# A nanobody against a PDZ domain-containing protein from Guillardia theta

Target sequence: MNASLASTKQPAGQGKRGGVGIVCCHEDLSGALRVIACVKGSPAERSKKIFPGMALVKIDEEPVEGKSMERIGILMGGTIGSSVRLTLLQPDKHPVSVTLQRAPC

Starting nanobody (VHH) sequence: QVQLQESGGGLVQAGGSLRLSCAASGTISSIDVMGWYRQAPGKQREWVAGITSDGSTFYADFVKGRFTISRDNAKNTVFLQMNSLKPEDTAVYYCNRLPSFWGYRPAPWGKGTQVTVSS

Here is the predicted structure of the unmutated complex.
């Protein structure tokens, strides 16, 4: 993972991207990234672990703090069938880790 | 790539109404979630409302029933009906995809449409 990581070529296969179906936004006052909804039938909804009012704090190893919704969308998306690990806070601030497989839209 | 153009803004007195439109150059029927955002001078862009492809709607808390988002997939357009406008609603309004996280790239932001609410 040393010298081979110096390559900057764009990977092929970008046309096969999927997601997990979480709708989030920054709140007005706090700037926190709030889960608004899970899309019906999505991996997020089927997990039964992600609900409106939770706060999304990490996508894989990337903290979401300070990132634009555009950047967050890029991090959430990926190859269909690939996994993404989400770290969320419940309303009581207890952290939860959820791993989801990306699905076709 | 989808190109978005907002219209319908203007100057209105407090308590008044405006209807914003968002015309897309690409097909929006395949876009899972569309939304409206706004940006007041010196502030960060904030989410206002969202609508899924199946018509489910979501609103920021400050809307409090005053705004209604809708979409017309045949006309490739998203709307925001704004009623009971307040001076604090003054901002440039933008439409874009909300990150539903279905592996799409965000569309470039349009120029927006100015809404000015006088007291």

The target site centred on two strands, I22–H26 and R34–A37. Around them lay the G18–G21 and V39–S42 loops, E27 and L29, the helical residues P43, M69, I72 and G73, and the A103–C105 tail. Numbering is sequential along each chain, not an antibody scheme.

Nothing was measured in the lab: all structures were predicted, and each outcome was called from a model's interface score. The parent was the best design at the time, and mutations were always in the binder.

## The CDR loops and the target's strands

Design 1 made P99M + S100F in CDR3. The starting nanobody had no reliable placement on the target, so neither old residue had assignable contacts. The pair was predicted to be tolerated, scoring about level, and the parent stayed. M99 formed a backbone-to-backbone hydrogen bond with target C24 and packed against C24, L33, M69 and I72, while F100 met V23 and V39. These plausible contacts brought no advantage.

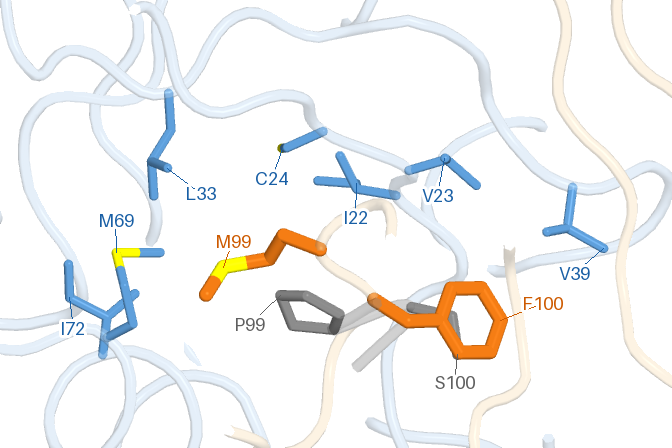
P99M + S100F near target V23, C24, V39, M69 and I72, with old side chains gray, new ones orange and target residues blue. Dashes in these pictures mark polar contacts in a single prediction; the text goes by what most predictions agree on, which may be fewer bonds.

Design 2 applied I31N + Y59N + A107S, one mutation per CDR, to the same unplaced parent. It scored above that parent and replaced it. N31 rested against target V39, while N59 and S107 made no consistent contact. The binder now had a defined pose, but neither the cause nor the share of each mutation was clear.

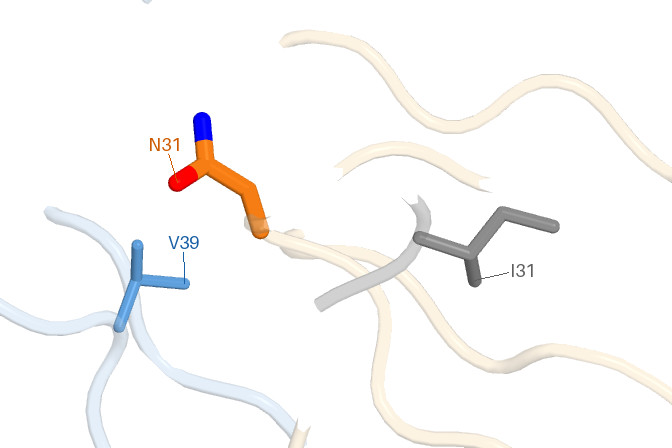
I31N beside target V39, with the old binder laid onto the new pose.

## CDR3 across the site

Design 3 was W102G + P106I. W102 had lain against target G19, G21 and C105, whereas P106 had no regular partner. The design scored below the parent and could no longer be placed with confidence. Glycines leave the target's backbone exposed to a flat ring, so removing the indole probably gave up a useful surface.

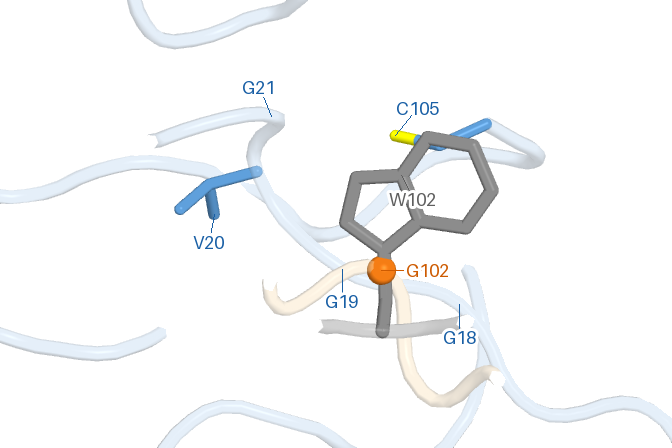
W102G beside target G18–G21 and C105.

In design 4, L98F + Y104F, the leucine had packed against target V23 and I36, and the tyrosine had no lasting contact. The mutations were predicted to be damaging, and the pose became uncertain. A rigid phenyl ring may have fitted poorly between the two branched target side chains, although the lost tyrosine hydroxyl could also have mattered.

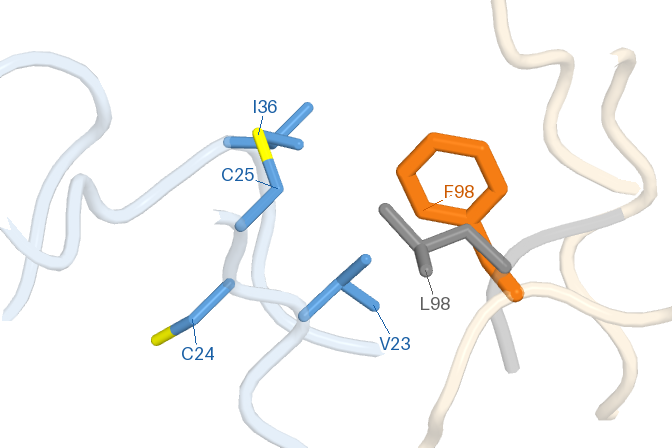
L98F with target V23, C24, C25 and I36.

Design 5 rewrote the loop tip with F101M + W102F + G103N. F101 had contacted target C24, M69, G73 and M76, W102 had covered G19, G21 and C105, and G103 had grazed C105. The result was inferior by the score, with no dependable pose. It altered both aromatic contacts and removed a glycine that may help the loop turn, so several causes were possible.

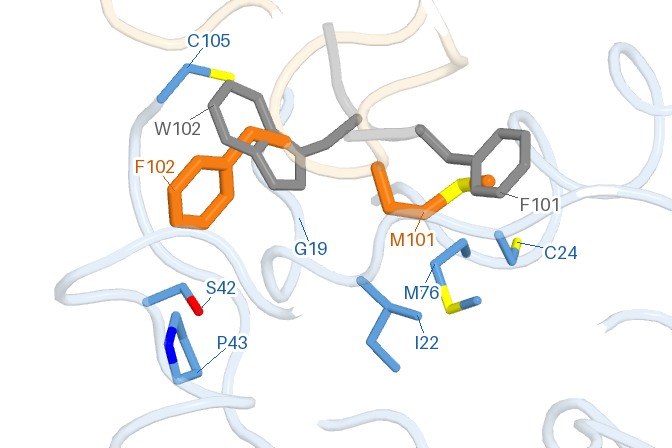
W102F and F101M near target G19, C24, P43, M76 and C105.

Design 6, W102F + P106Q, again replaced the tryptophan on target G19, G21 and C105 along with the proline that had no steady contact. It scored below the parent, and its placement was unreliable. Aromatic character alone may not suffice at 102, since phenylalanine is smaller and lacks the indole NH. Losing the proline could also have loosened the loop.

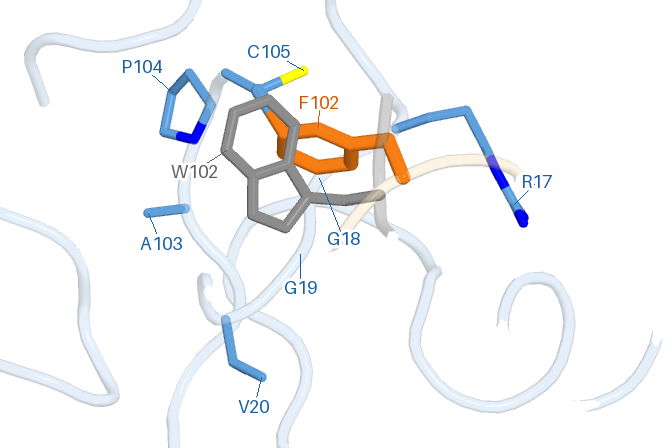
W102F with target R17–V20 and A103–C105.

Design 7 combined L98I + S100A. L98 had sat on target V23 and I36, and S100 had brushed G21, I22, V23 and V39. This conservative pair was predicted to be damaging and left no trustworthy pose. The serine hydroxyl may have supported the loop's shape, but the contacts did not settle which mutation was responsible.

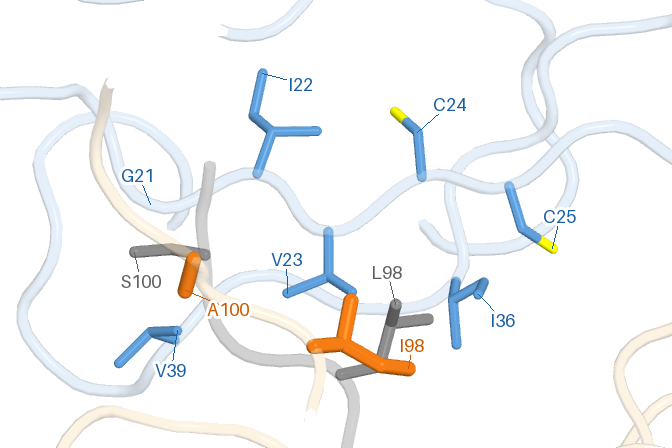
S100A + L98I with target G21–C25, I36 and V39.

## CDR2 and CDR3 on adjoining patches

Design 8 carried F58L + S100F + F101R. In CDR2, F58 had packed against target I36, A37 and P52. S100 had lightly touched G21–V23 and V39, and F101 had occupied the patch around C24 and M69. The design was inferior by the score and lost its defined pose. Placing a charged arginine on that nonpolar patch was a likely cost, though it was not tested alone.

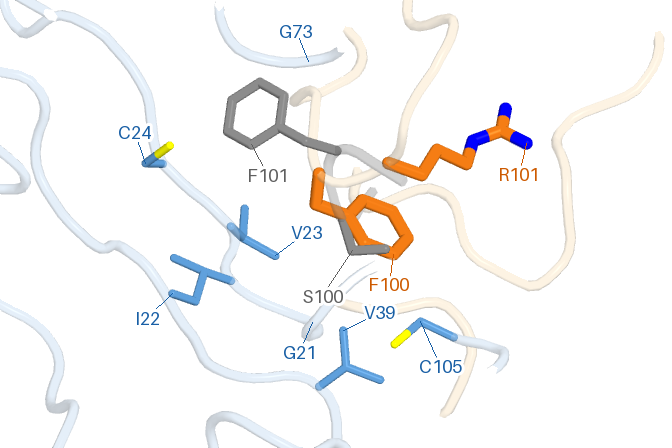
S100F and F101R near target G21–C24, V39 and G73.

Design 9 introduced F58I + Y104D, replacing the ring on target I36, A37 and P52 and a tyrosine without steady contacts. It scored far above the parent and became the new one. I58 packed against target R34, I36 and P52, while D104 had no consistent partner. Binder W47 gained contact with E27, L98 reached C25, and W102 hydrogen-bonded to the G19 backbone. N31 left target V39, and F101 left C24. A smaller residue at 58 may have let the whole binder settle differently, although an indirect effect of D104 was possible too.

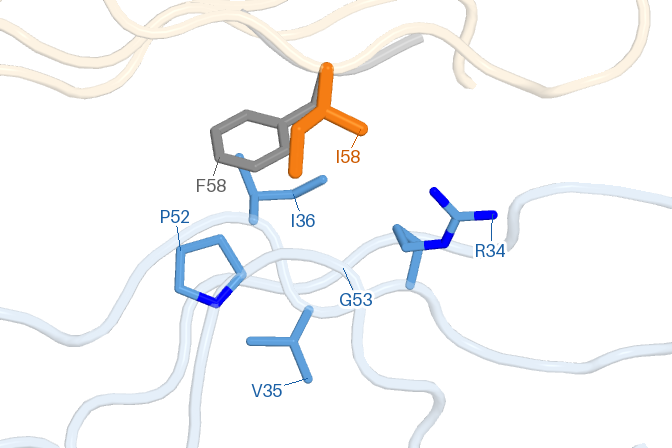
F58I with target R34–I36, P52 and G53, with the old binder laid onto the new pose.

Design 10 was W102L + G103Y. By now W102 hydrogen-bonded to the backbones of target G19 and A103 and packed against G19, G21, V39, S42, P43, P104 and C105. Binder G103 just reached C105. The pair was predicted to be severely damaging, and no convincing pose remained. Leucine offers neither the indole's breadth nor its hydrogen-bond donor, and tyrosine may have crowded the turn.

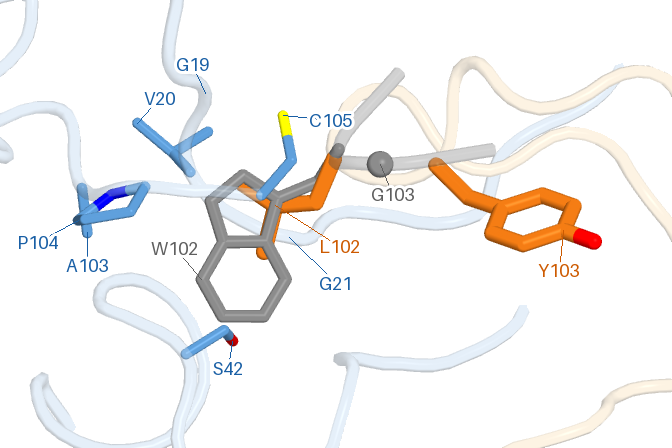
W102L + G103Y among target G19–G21, S42 and A103–C105.

With I58F + P99A, design 11 changed the isoleucine on target R34, I36 and P52 and a proline that skimmed I22–C25 and M69. It scored far below the parent. F58 kept I36 and P52 but missed R34, A99 skimmed only I22–C24, and binder W47 lost target E27. This fitted a preference for a compact residue at 58, though alanine may also have made CDR3 less rigid.

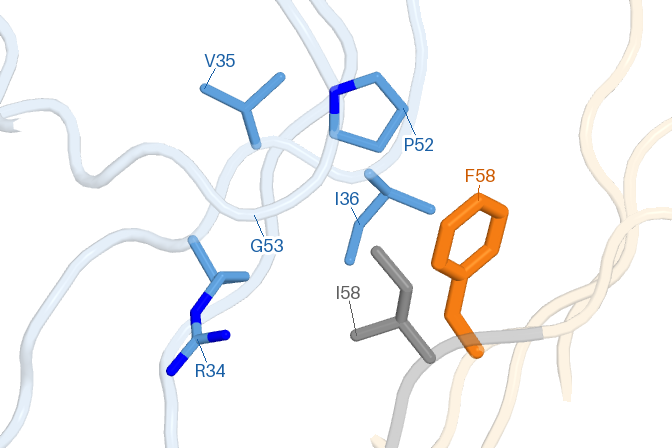
I58F with target R34–I36, P52 and G53.

Design 12 paired N59F + F101M. N59 had been in faint contact with target E27 and R34, and F101 had rested on M69 and G73. The design was greatly inferior by the score and could not be reliably placed. A phenyl ring probably suited the charged neighbours poorly, and flexible methionine may have covered the helix less well.

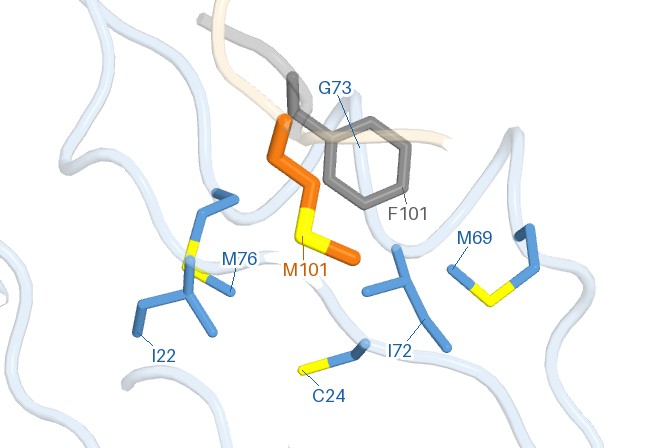
F101M near target C24, M69, I72, G73 and M76.

Design 13 made I58Y + S100N, where I58 had met target R34, I36 and P52 and S100 had grazed G21–V23 and V39. It scored below the parent. Y58 contacted I36 and P52 but, like phenylalanine, missed R34. N100 packed against V23, binder N31 regained target V39, and F101 regained C24. Both regained contacts had been present before design 9, suggesting that a ring at 58 favored the earlier seating.

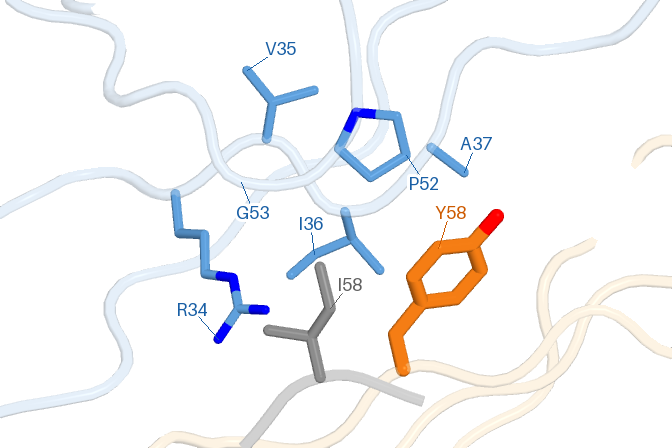
I58Y with target R34–A37, P52 and G53.

Design 14, I58V + L98I, changed the isoleucine on target R34, I36 and P52 and the leucine on V23, C25 and I36. It was predicted to be advantageous and was carried forward as the parent. V58 kept R34 and I36 while releasing P52, and I98 retained the leucine's partners. Both residues are β-branched and may have stiffened their strands, but the contacts alone did not explain the gain. L98I had also been in design 7, so its effect probably depended on the parent or the accompanying mutation.

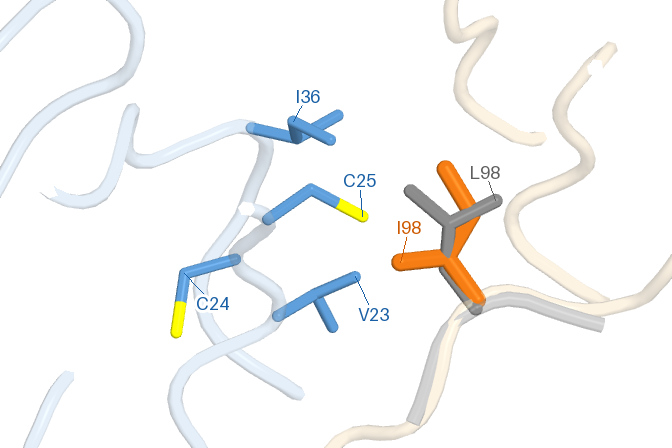
L98I with target V23, C24, C25 and I36.

## CDR3 and its neighbours along the strands and helix

Design 15 tested P99M + F101M. P99 had lightly touched target I22–C24, and F101 had packed against M69, I72 and G73. The design scored far below the parent. M99 only brushed V23 and C24, without the hydrogen bond seen in design 1. M101 kept M69 and I72 but lost G73, and binder V58 picked up target P52. Two flexible chains in place of two rings probably left the loop less well shaped for the helix.

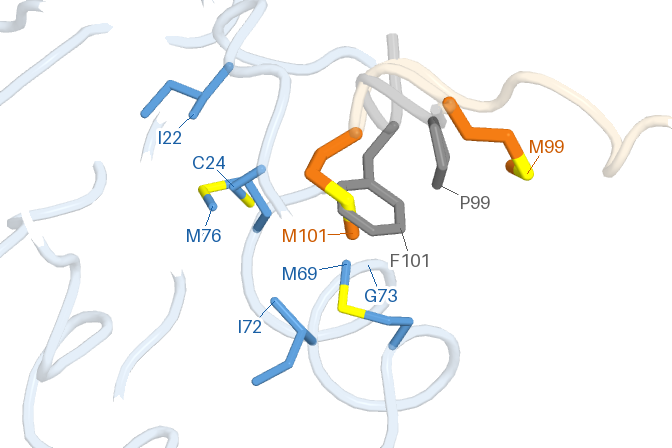
F101M + P99M near target I22, C24, M69, I72 and G73.

In design 16, T52K + P99G, the threonine had just reached target I36 and A37, and the proline had grazed I22–C24. The pair was predicted to be strongly damaging. K52 packed against A37, G99 kept the proline's light contacts, and binder S100 pressed onto target G21. With so little contact lost, added loop flexibility or a charge beside a nonpolar surface seemed the likelier cost.

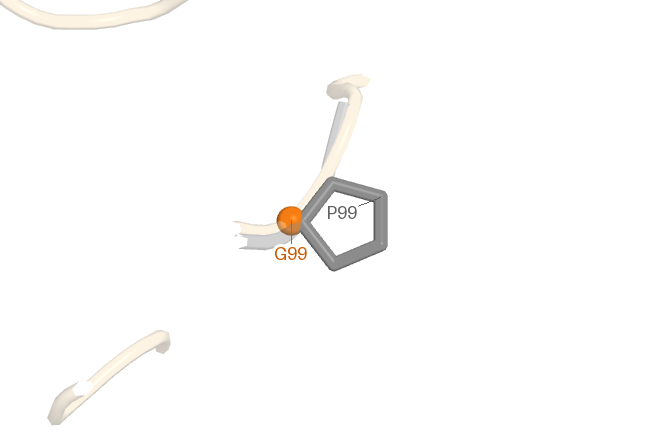
P99G, with no target residue close enough to be drawn.

Design 17 was V33A + P99G, replacing a CDR1 valine that packed against target V23 and the proline beside I22–C24. It was far inferior by the score, and the pose became uncertain. Design 16 had kept a pose with G99, which hinted that trimming V33 removed useful hydrophobic support.

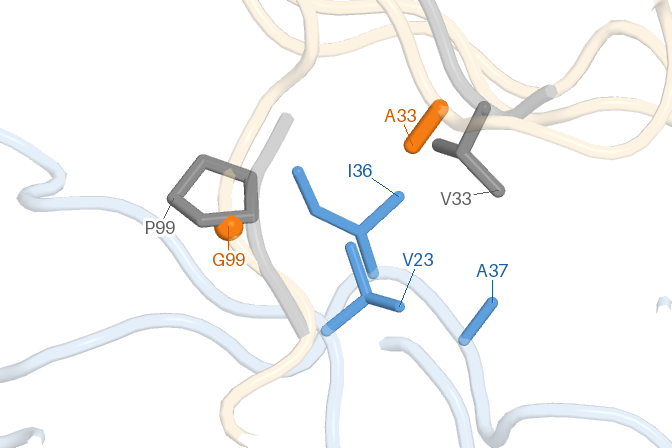
V33A + P99G near target V23, I36 and A37.

Design 18 combined D54S + V58F + S100P. D54 had no regular contact, V58 had sat on target R34 and I36, and S100 had brushed G21–V23 and V39. It scored well below the parent, by a large margin. S54 had no steady partner, F58 met I36 and P52, and P100 met G21 and V39. Binder F101 gained packing on target C24 and a backbone hydrogen bond to I22. However, W47 lost R34, I98 lost I36, and W102 lost its bond to G19. The ring or the proline may have shifted the binder off these more useful contacts.

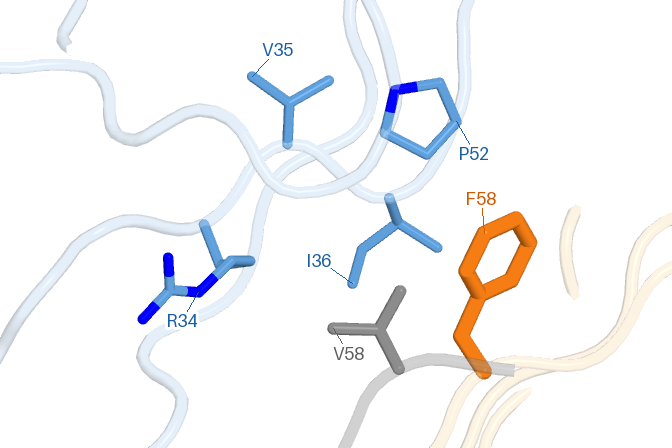
V58F with target R34, V35, I36 and P52.

Design 19, I98L + G103S, changed the isoleucine on target V23, C25 and I36 and the glycine grazing C105. It was predicted to be severely damaging. L98 kept the same partners, and S103 had no steady contact. Binder N31 gained target V39 and W102 gained V20, but W102 lost its hydrogen bonds to both G19 and A103. Serine may have disfavored a turn that positioned the tryptophan, although the return to leucine could have contributed.

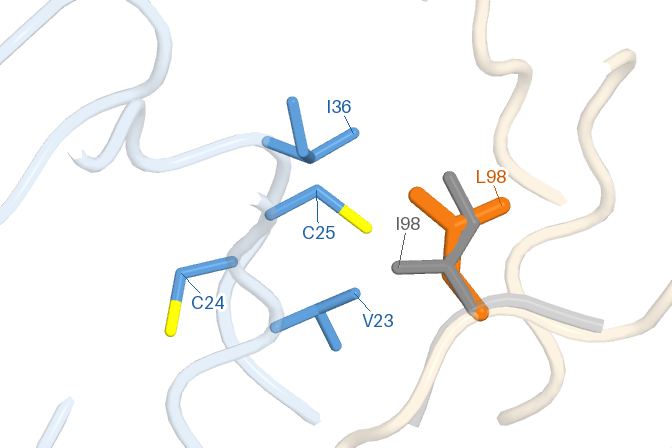
I98L with target V23, C24, C25 and I36.

## The whole interface

Design 14 was the best overall. It scored far above the start and had a confidently predicted interface, carrying I31N + F58V + Y59N + L98I + Y104D + A107S.

Its sequence: QVQLQESGGGLVQAGGSLRLSCAASGTISSNDVMGWYRQAPGKQREWVAGITSDGSTVNADFVKGRFTISRDNAKNTVFLQMNSLKPEDTAVYYCNRIPSFWGDRPSPWGKGTQVTVSS

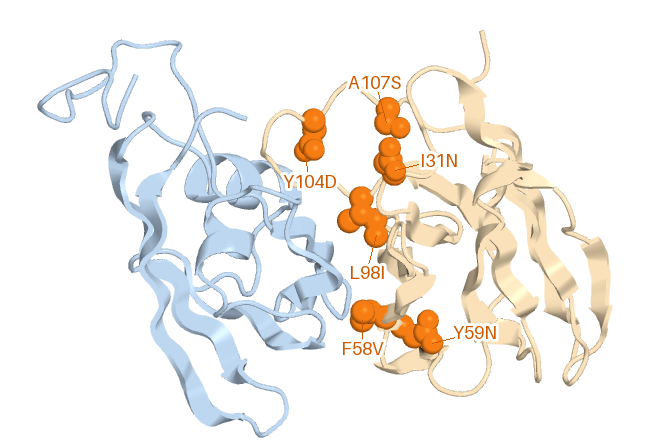
The whole final complex, with the target pale blue, the binder pale orange and side chains that differ from the start as orange spheres.

The predictions favored a broad aromatic hydrogen-bond donor, binder W102, between the target's glycine-rich loop and tail, and a flat nonpolar ring, F101, on target M69, I72 and G73. On the strands they favored compact, branched side chains: V33 on target V23, I98 on V23, C25 and I36, and V58 on R34 and I36.

The framework contributed too, though it was never varied. Binder Y37 packed against target C25, E46 against L29, and W47 against C25, R34 and I36. D61 formed a salt bridge with target R34 and a backbone hydrogen bond with E27, despite lying near that residue's like charge.

The predictions also favored keeping P99, S100 and G103, probably for loop shape. They argued against rings at 58 or 98, replacing either CDR3 aromatic at 101 or 102, and gaining contacts at the expense of W102's hydrogen bonds. Since mutations always came in groups, these preferences for individual positions remained inferences.